# A minibinder against a Paenactinomyces cupredoxin domain

The target is a cupredoxin domain-containing protein from Paenactinomyces guangxiensis, possibly a single domain of it. The site consists of exposed β-strands and their adjoining loops, which an 80-residue minibinder engages mainly through its own first strand. All structures and outcomes here are computed predictions, with no experimental check.

Target sequence: MEYKAKISGMEVEAYRWDPGTIVVQKGESIRLHLHGLHGKVHRFSSPGLNIKGMVKKGEITTVTFQPNRNGTFELICHDHLTPETHGPMIGYITVINP

Starting binder: QEVVIIMYDYAKKFKDPDEPTYRIMKVKNYNFLIVEIFEKGKLKVIFLKPGTTIKEAKKFVKENYGITKREKYKSKIYIN

Predicted complex (target, then binder):
Amino acid sequence: MEYKAKISGMEVEAYRWDPGTIVVQKGESIRLHLHGLHGKVHRFSSPGLNIKGMVKKGEITTVTFQPNRNGTFELICHDHLTPETHGPMIGYITVINP
Amino acid sequence: QEVVIIMYDYAKKFKDPDEPTYRIMKVKNYNFLIVEIFEKGKLKVIFLKPGTTIKEAKKFVKENYGITKREKYKSKIYIN
């Protein structure tokens, strides 16, 4: 996604995950705290890890999961899928051996 | 393990548009670093060889990508 804030005198929005990459261990119980700093709502999922939920601006949503296989799995905000909706907003959860 | 992730509008920071940036993450309990390169809205993730120092990671990014602007993670501000 390309971002051009204020160069042209026009404001733009661009959403991202911070961090962009989360590294966890296989078999580890993970408590993920998602903070909605900006954006009215973020409906998120990581289908490969069976994660989904929603976080509203100014709120924290907590999800728990326990990964059972190694790999890199997408974490997607569905409210920001394209440049026209100020995305794509894709992060990663990487599962490695202990 | 407790993990914090923030969803934010990075345009609100009034960063230099189009200037590529990078960040370096130390993976807890492991001897390797991750470099996140952010350029033109795209995120590239690079796992560095075990034992690579932060100084070496900075040199790697400069030499291979020409990027010198390092950012800190915003999530570190919200971690207690």

Each trial mutates the parent sequence, meaning the best design up to that point.

## The sheet face and the pairing strand

Trial 1 is V27A, and with it in place the binder is predicted to underperform the parent sequence. Binder V27 sits in a loop and rests against target V23, whereas alanine finds no lasting partner. The binder also moves, with its V3 replacing its Q1 beside target E28 and S29. Losing a small hydrophobic anchor probably accounts for the cost, and valine stays.

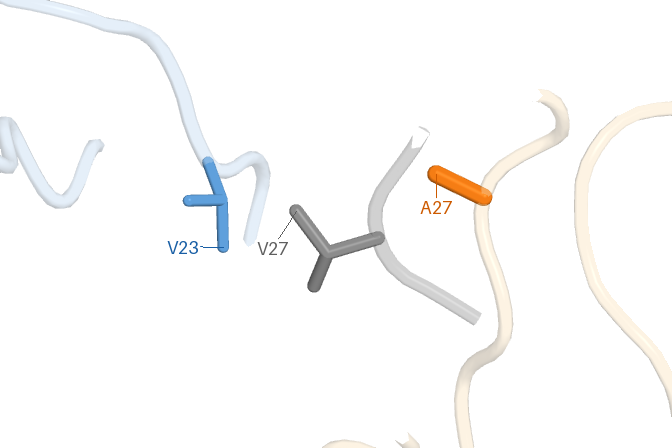
V27A beside target V23, with the old side chain in gray, the new one in orange and target residues in blue. Only one of the repeated predictions is pictured each time, with dashes for its possible hydrogen bonds; the discussion ignores those that don't recur across predictions.

Trial 2 applies E36D, which is predicted to be strongly detrimental to binding. From the binder's third strand, E36 lies against target G20 and T21 and hydrogen bonds to their backbone. Aspartate has the same charge but is one methylene shorter, so it may fall short of those atoms. The variant cannot be placed reliably on the target, which leaves this explanation tentative. Glutamate stays.

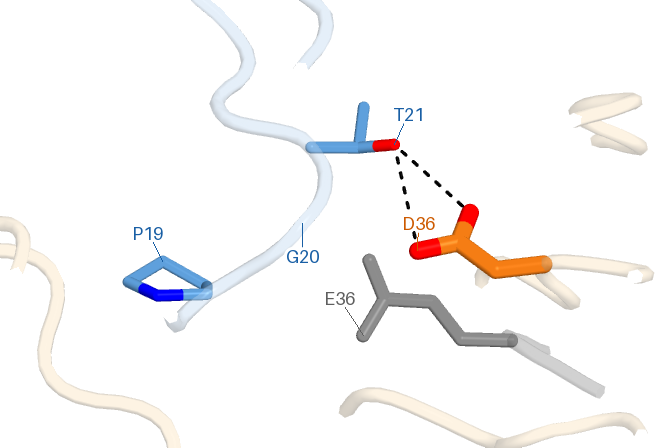
E36D with target P19, G20 and T21.

Trial 3 introduces D9I, and predicted affinity increases relative to the parent sequence. D9, in the binder's first strand, lies against target Y15 and H38, uncomfortably near the like charge of target E13. Isoleucine sits elsewhere, among target W17, H42, V55 and M89, with backbone hydrogen bonds to H35, L37 and H38.

Binder M7 held that spot before, so the strand has slid by two residues. M7 now occupies the former place of binder I5, by target W17, P19, I22, L32 and L34. The gain plausibly comes from removing the repulsion and allowing a register with hydrophobic side chains in both pockets. D9I is carried forward.

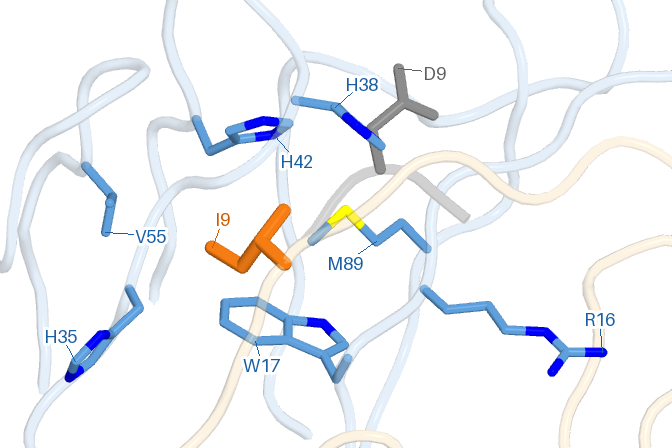
D9I, with the old binder laid onto the new pose, near target R16, W17, H35, H38, H42, V55 and M89.

## Around target D18

In trial 4, the complex bearing Y10F is likely no different in stability from that of the parent sequence. Binder Y10, in the first strand, pairs with the backbone of target R16, touches R16, D18, L37 and H38, and hydrogen bonds to D18. Phenylalanine gives up the D18 bond and the H38 contact but keeps the rest, suggesting that the hydroxyl adds little. The parent sequence is unchanged.

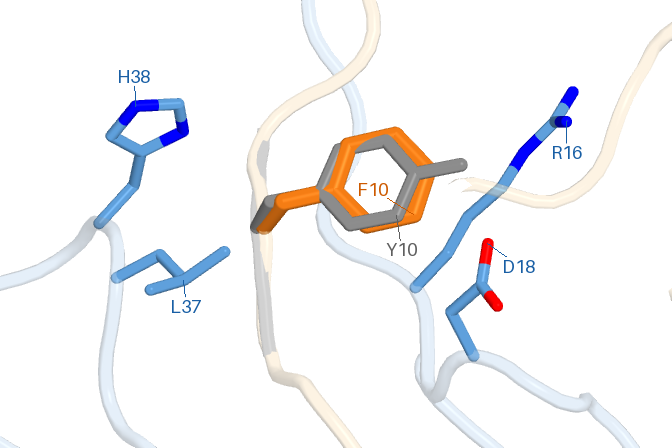
Y10F with target R16, D18, L37 and H38.

Trial 5 tests S75T against the target, with no predicted change in affinity. This binder loop residue bonds to target D18 through its backbone, which threonine does equally well. The added methyl group brings a contact with target P19 but no evident benefit, so serine stays.

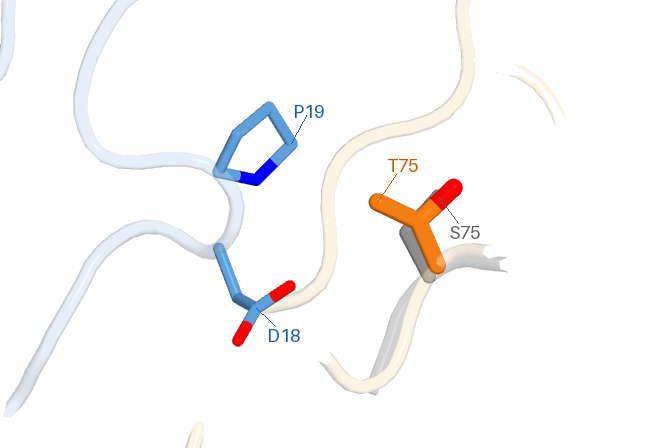
S75T beside target D18 and P19.

Trial 6 is K74S, with which the binder is predicted to fall behind the parent sequence. Binder K74, in the same loop, lies against target D18 and L37 and makes a backbone hydrogen bond to D18. Serine keeps none of this, not even the backbone bond. A long side chain may be needed to hold the loop against the target, and lysine is retained.

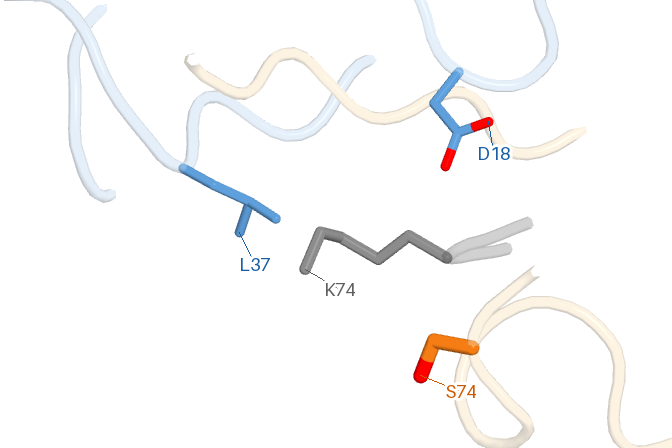
K74S near target D18 and L37.

## The ends of the first strand, and the fourth strand

Trial 7 applies F14L, which is predicted to benefit binding. Binder F14, at the far end of the first strand, pairs with the backbone of target V12 and leans on its side chain. Leucine does both and also touches target A14, although binder A11 loses contact with target E13. A branched aliphatic side chain may fit these small nonpolar residues better than a flat ring. F14L joins the parent sequence.

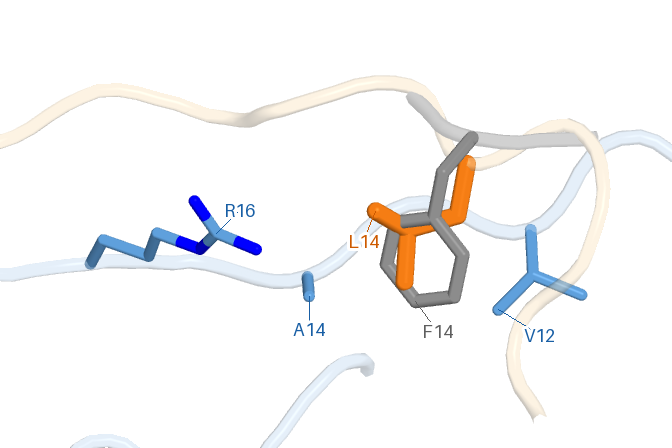
F14L with target V12, A14 and R16.

Trial 8 introduces V3A, and predicted affinity matches that of the parent sequence. At the start of the strand, binder V3 touches target E28 and I30 and pairs with the backbone of S29 and R31. Alanine loses only the I30 contact, so this position seems to contribute mainly through its backbone. V3A is not adopted.

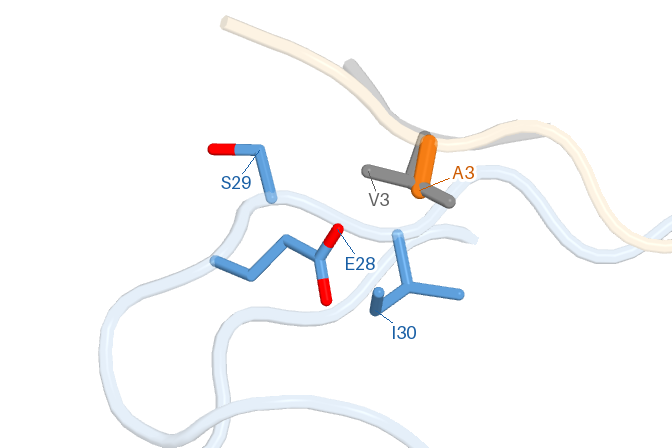
V3A alongside target E28, S29 and I30.

In trial 9, the complex bearing L43Y is likely looser than that of the parent sequence. Binder L43, in the fourth strand, rests on target G20 and Y92. Tyrosine extends to I90 and G91 and hydrogen bonds to T21 and the G20 backbone. However, binder R23 loses its salt bridge to target D18, and binder V45 comes away from target T21. The ring may gain its contacts by displacing its neighbours. Leucine stays.

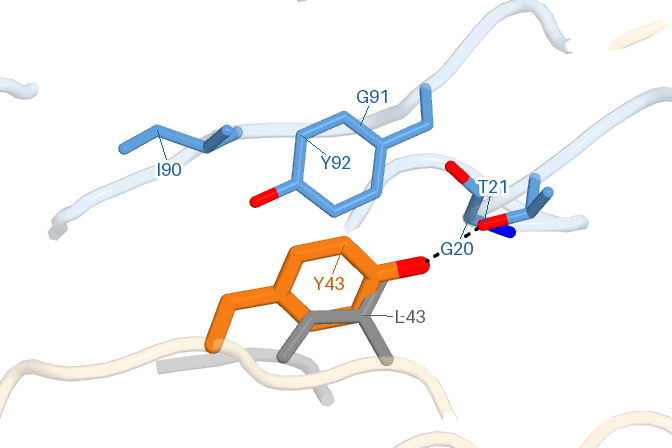
L43Y among target G20, T21, I90, G91 and Y92.

## The middle of the interface and its surroundings

Trial 10 tests M7E, with a large predicted loss in affinity. Binder M7 fills the hydrophobic pocket of target W17, P19, I22, L32, L34 and L75. Glutamate keeps only I22 from this set, and its backbone partners move from target H33 and H35 to R31 and H33. The strand has slipped again, probably because burying a carboxylate in that pocket is too costly. Methionine stays.

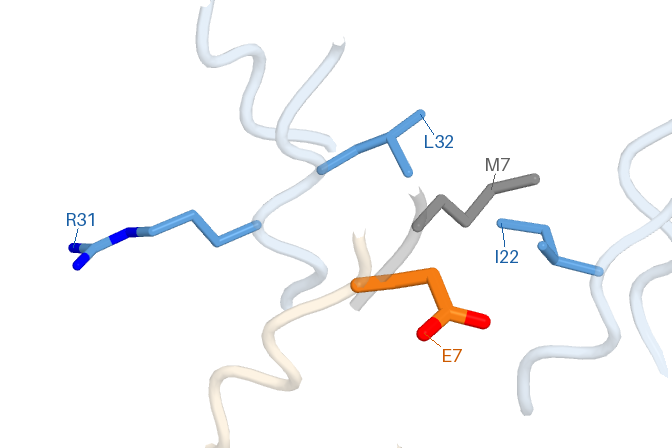
M7E, with the old binder laid onto the new pose, near target I22, R31 and L32.

Trial 11 is K12R, and the binder carrying it is predicted to perform far below the parent sequence. Binder K12, in the first strand, pairs with the backbone of target A14 and lies along R16. Arginine preserves both contacts but brings its positive charge close to that of R16. Repulsion is a plausible cause, though the contacts otherwise reveal little to explain so large a drop. Lysine stays.

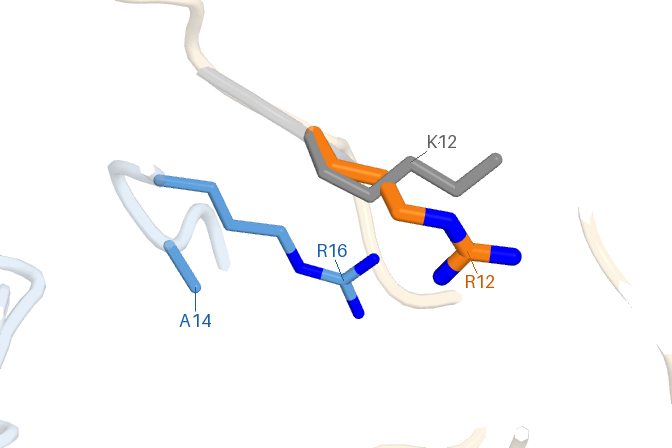
K12R beside target A14 and R16.

Trial 12 combines F38I and K74M, which together are predicted to be neutral for binding. Isoleucine in the binder's third strand touches target R16, as F38 does. Methionine at binder position 74 no longer lies against target D18, but keeps the backbone bond to it and the L37 contact. Binder A11 regains target E13, while binder R23 loses its bridge to D18. Set beside K74S, this suggests that length matters more than charge at position 74, although the paired mutations could offset each other. Neither is kept.

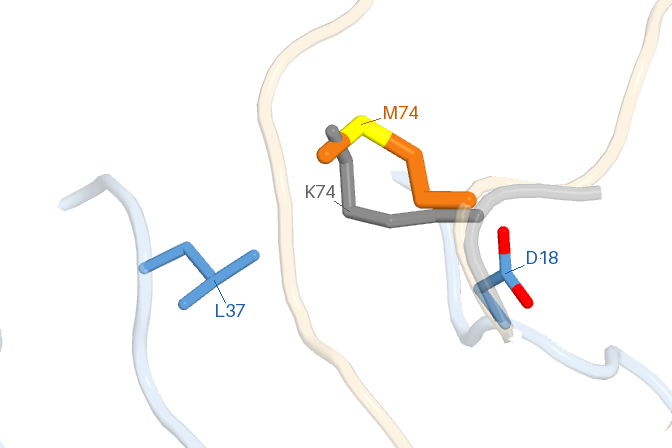
K74M near target D18 and L37.

Trial 13 introduces L14E, and predicted affinity decreases relative to the parent sequence. Glutamate keeps the backbone pairing with target V12 and forms a salt bridge with R16, but abandons leucine's side-chain packing on V12 and A14. An exposed ion pair apparently does not repay the lost nonpolar contact. Leucine stays.

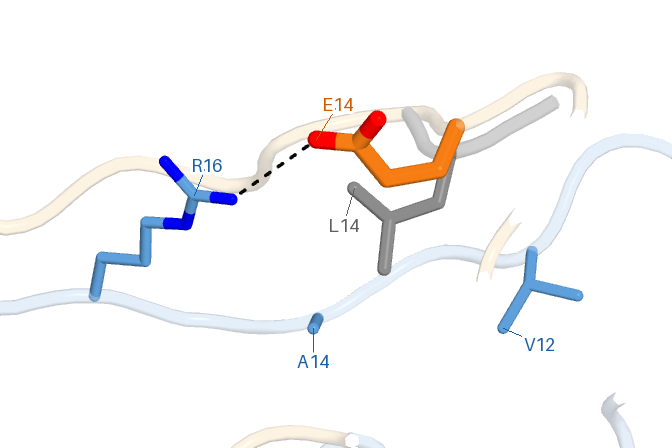
L14E with target V12, A14 and R16.

In trial 14, the complex bearing I9K is likely much looser than that of the parent sequence. Lysine leaves the pocket of target W17, H42, V55 and M89 for a place by Y15, H38 and H86, where it forms a salt bridge with E13. The strand returns to roughly its starting register. Since both aspartate and lysine sit outside the pocket, isoleucine's advantage seems to lie in filling it, beyond simply removing a negative charge. Isoleucine stays.

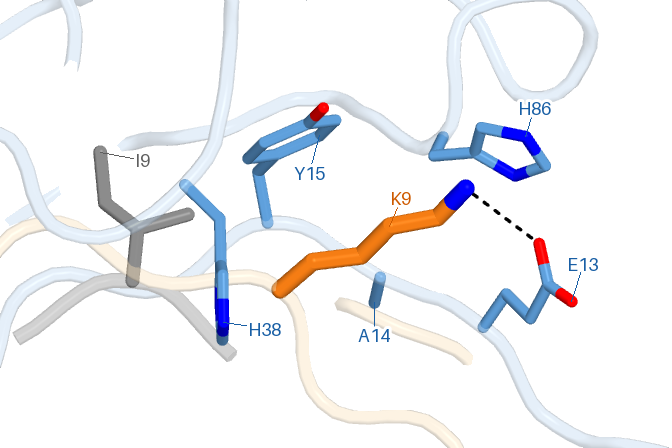
I9K, with the old binder laid onto the new pose, near target E13, A14, Y15, H38 and H86.

## The loops and charged residues at the rim

Trial 15 tests A11K together with G41L, giving a predicted gain in affinity. Binder A11, in the first strand, touches target Y15 and H38 and bonds to H38 through its backbone. Lysine keeps these contacts and adds a salt bridge to target E13, the same pairing seen with I9K but now without moving the strand. In a binder loop, G41 only grazes target P88, whereas leucine settles against P83. Either the charge pairing or the new nonpolar contact could be responsible, and both mutations are carried forward.

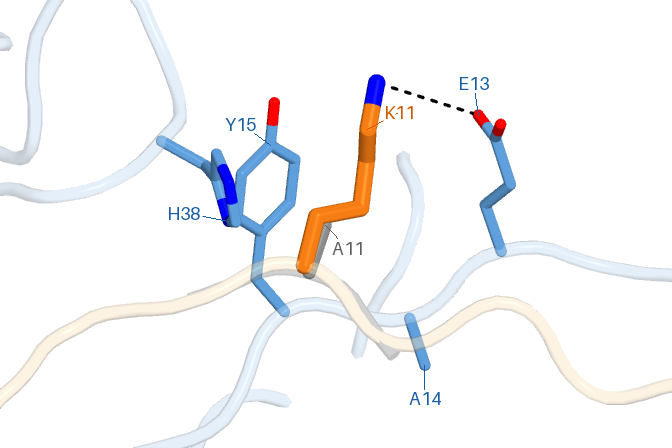
A11K with target E13, A14, Y15 and H38.

Trial 16 pairs D18N with E71Q, and with both in place the binder is predicted to underperform the parent sequence. Binder position 18, in a loop, has no persistent target contact as either residue. Binder E71, in another loop, forms a salt bridge with target R16, which neutral glutamine hardly reaches. Binder M25 also loses target P19. The missing bridge is the most visible explanation, but an indirect effect of D18N cannot be excluded. Both mutations are dropped.

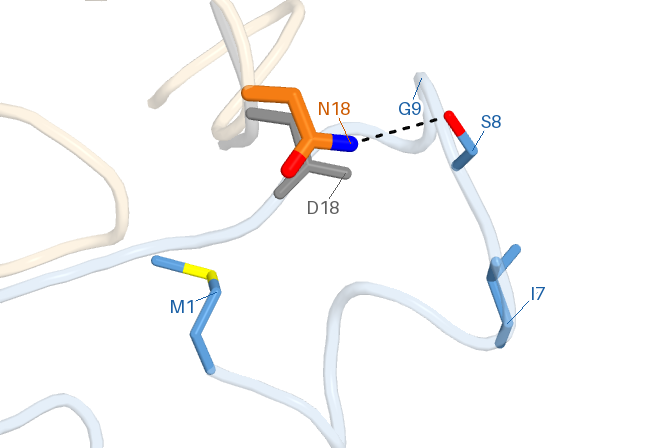
D18N on the binder, shown with target M1, I7, S8 and G9.

Trial 17 applies D16R and L43F, a combination predicted to be detrimental to binding. Binder D16, in a loop, has no regular partner, and arginine merely brushes target V12. Phenylalanine at binder position 43 touches target G20 and Y92, as leucine does. The result is consistent with L43Y in disfavoring a ring there, but the contacts do not explain the loss, and D16R may contribute. Neither is kept.

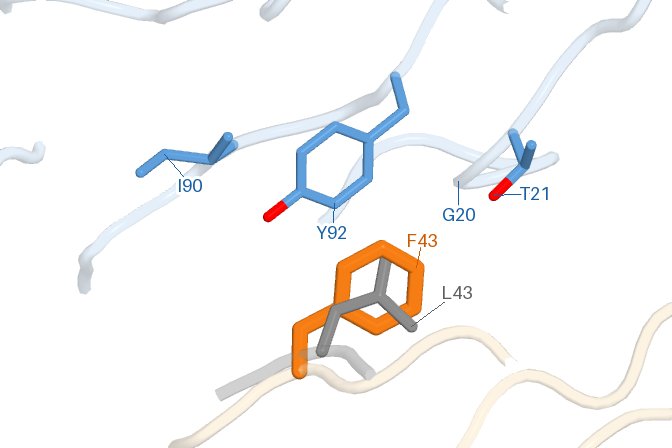
L43F among target G20, T21, I90 and Y92.

Trial 18 introduces K12V and F38Q, and predicted affinity falls sharply relative to the parent sequence. Valine at binder position 12 keeps the backbone pairing with target A14 and touches both A14 and R16. Glutamine at binder position 38 all but loses the contact that phenylalanine makes with R16. Removing nonpolar cover from that arginine may matter, but K12R already shows position 12 to be sensitive, so the loss cannot be assigned to one mutation. Both are dropped.

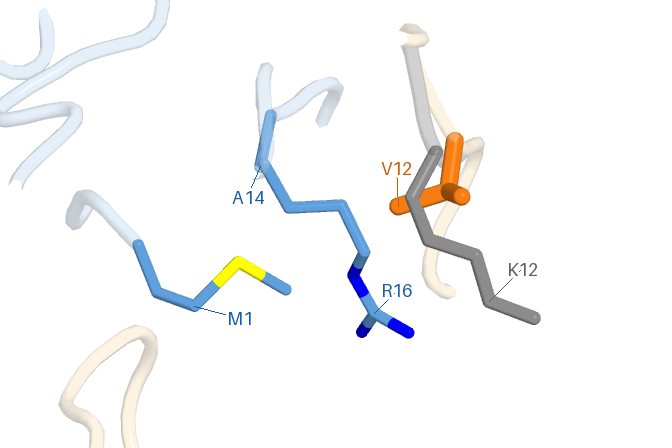
K12V with target M1, A14 and R16.

## The resulting interface

The best design overall carries D9I, A11K, F14L and G41L. It is predicted to bind far better than the starting binder, and its interface is modelled with confidence.

Final binder: QEVVIIMYIYKKKLKDPDEPTYRIMKVKNYNFLIVEIFEKLKLKVIFLKPGTTIKEAKKFVKENYGITKREKYKSKIYIN

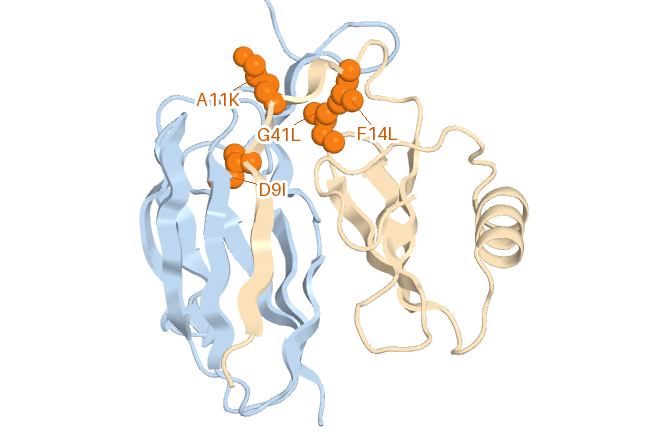
The whole final complex, with the target in pale blue, the binder in pale orange and the side chains that differ from the start as orange spheres.

The predictions favor a long binder strand that pairs with the target backbone along S29 to H38 and V12 to D18. Hydrophobic side chains appear to set its register, with methionine at binder position 7 by target W17, I22, L32 and L34, and isoleucine at 9 by target W17, H42, V55 and M89. Further along the binder, lysine is favored at 12 and leucine at 14. Lysine at 11, facing target E13, and leucine at 41, on target P83, are supported as a pair.

Around this strand, the predictions favor binder valine at 27 against target V23, a full-length glutamate at 36 by target G20 and T21, leucine at 43 and a long side chain at 74. With less certainty, they favor a nonpolar residue at 38 and glutamate at 71, both facing target R16. Binder positions 3, 10 and 75 tolerate conservative changes. The changes to avoid are charges at 7, 9 or 14, arginine at 12, shorter side chains at 27, 36 or 74, and probably rings at 43. A new salt bridge or hydrogen bond is not predicted to help when it costs existing nonpolar packing.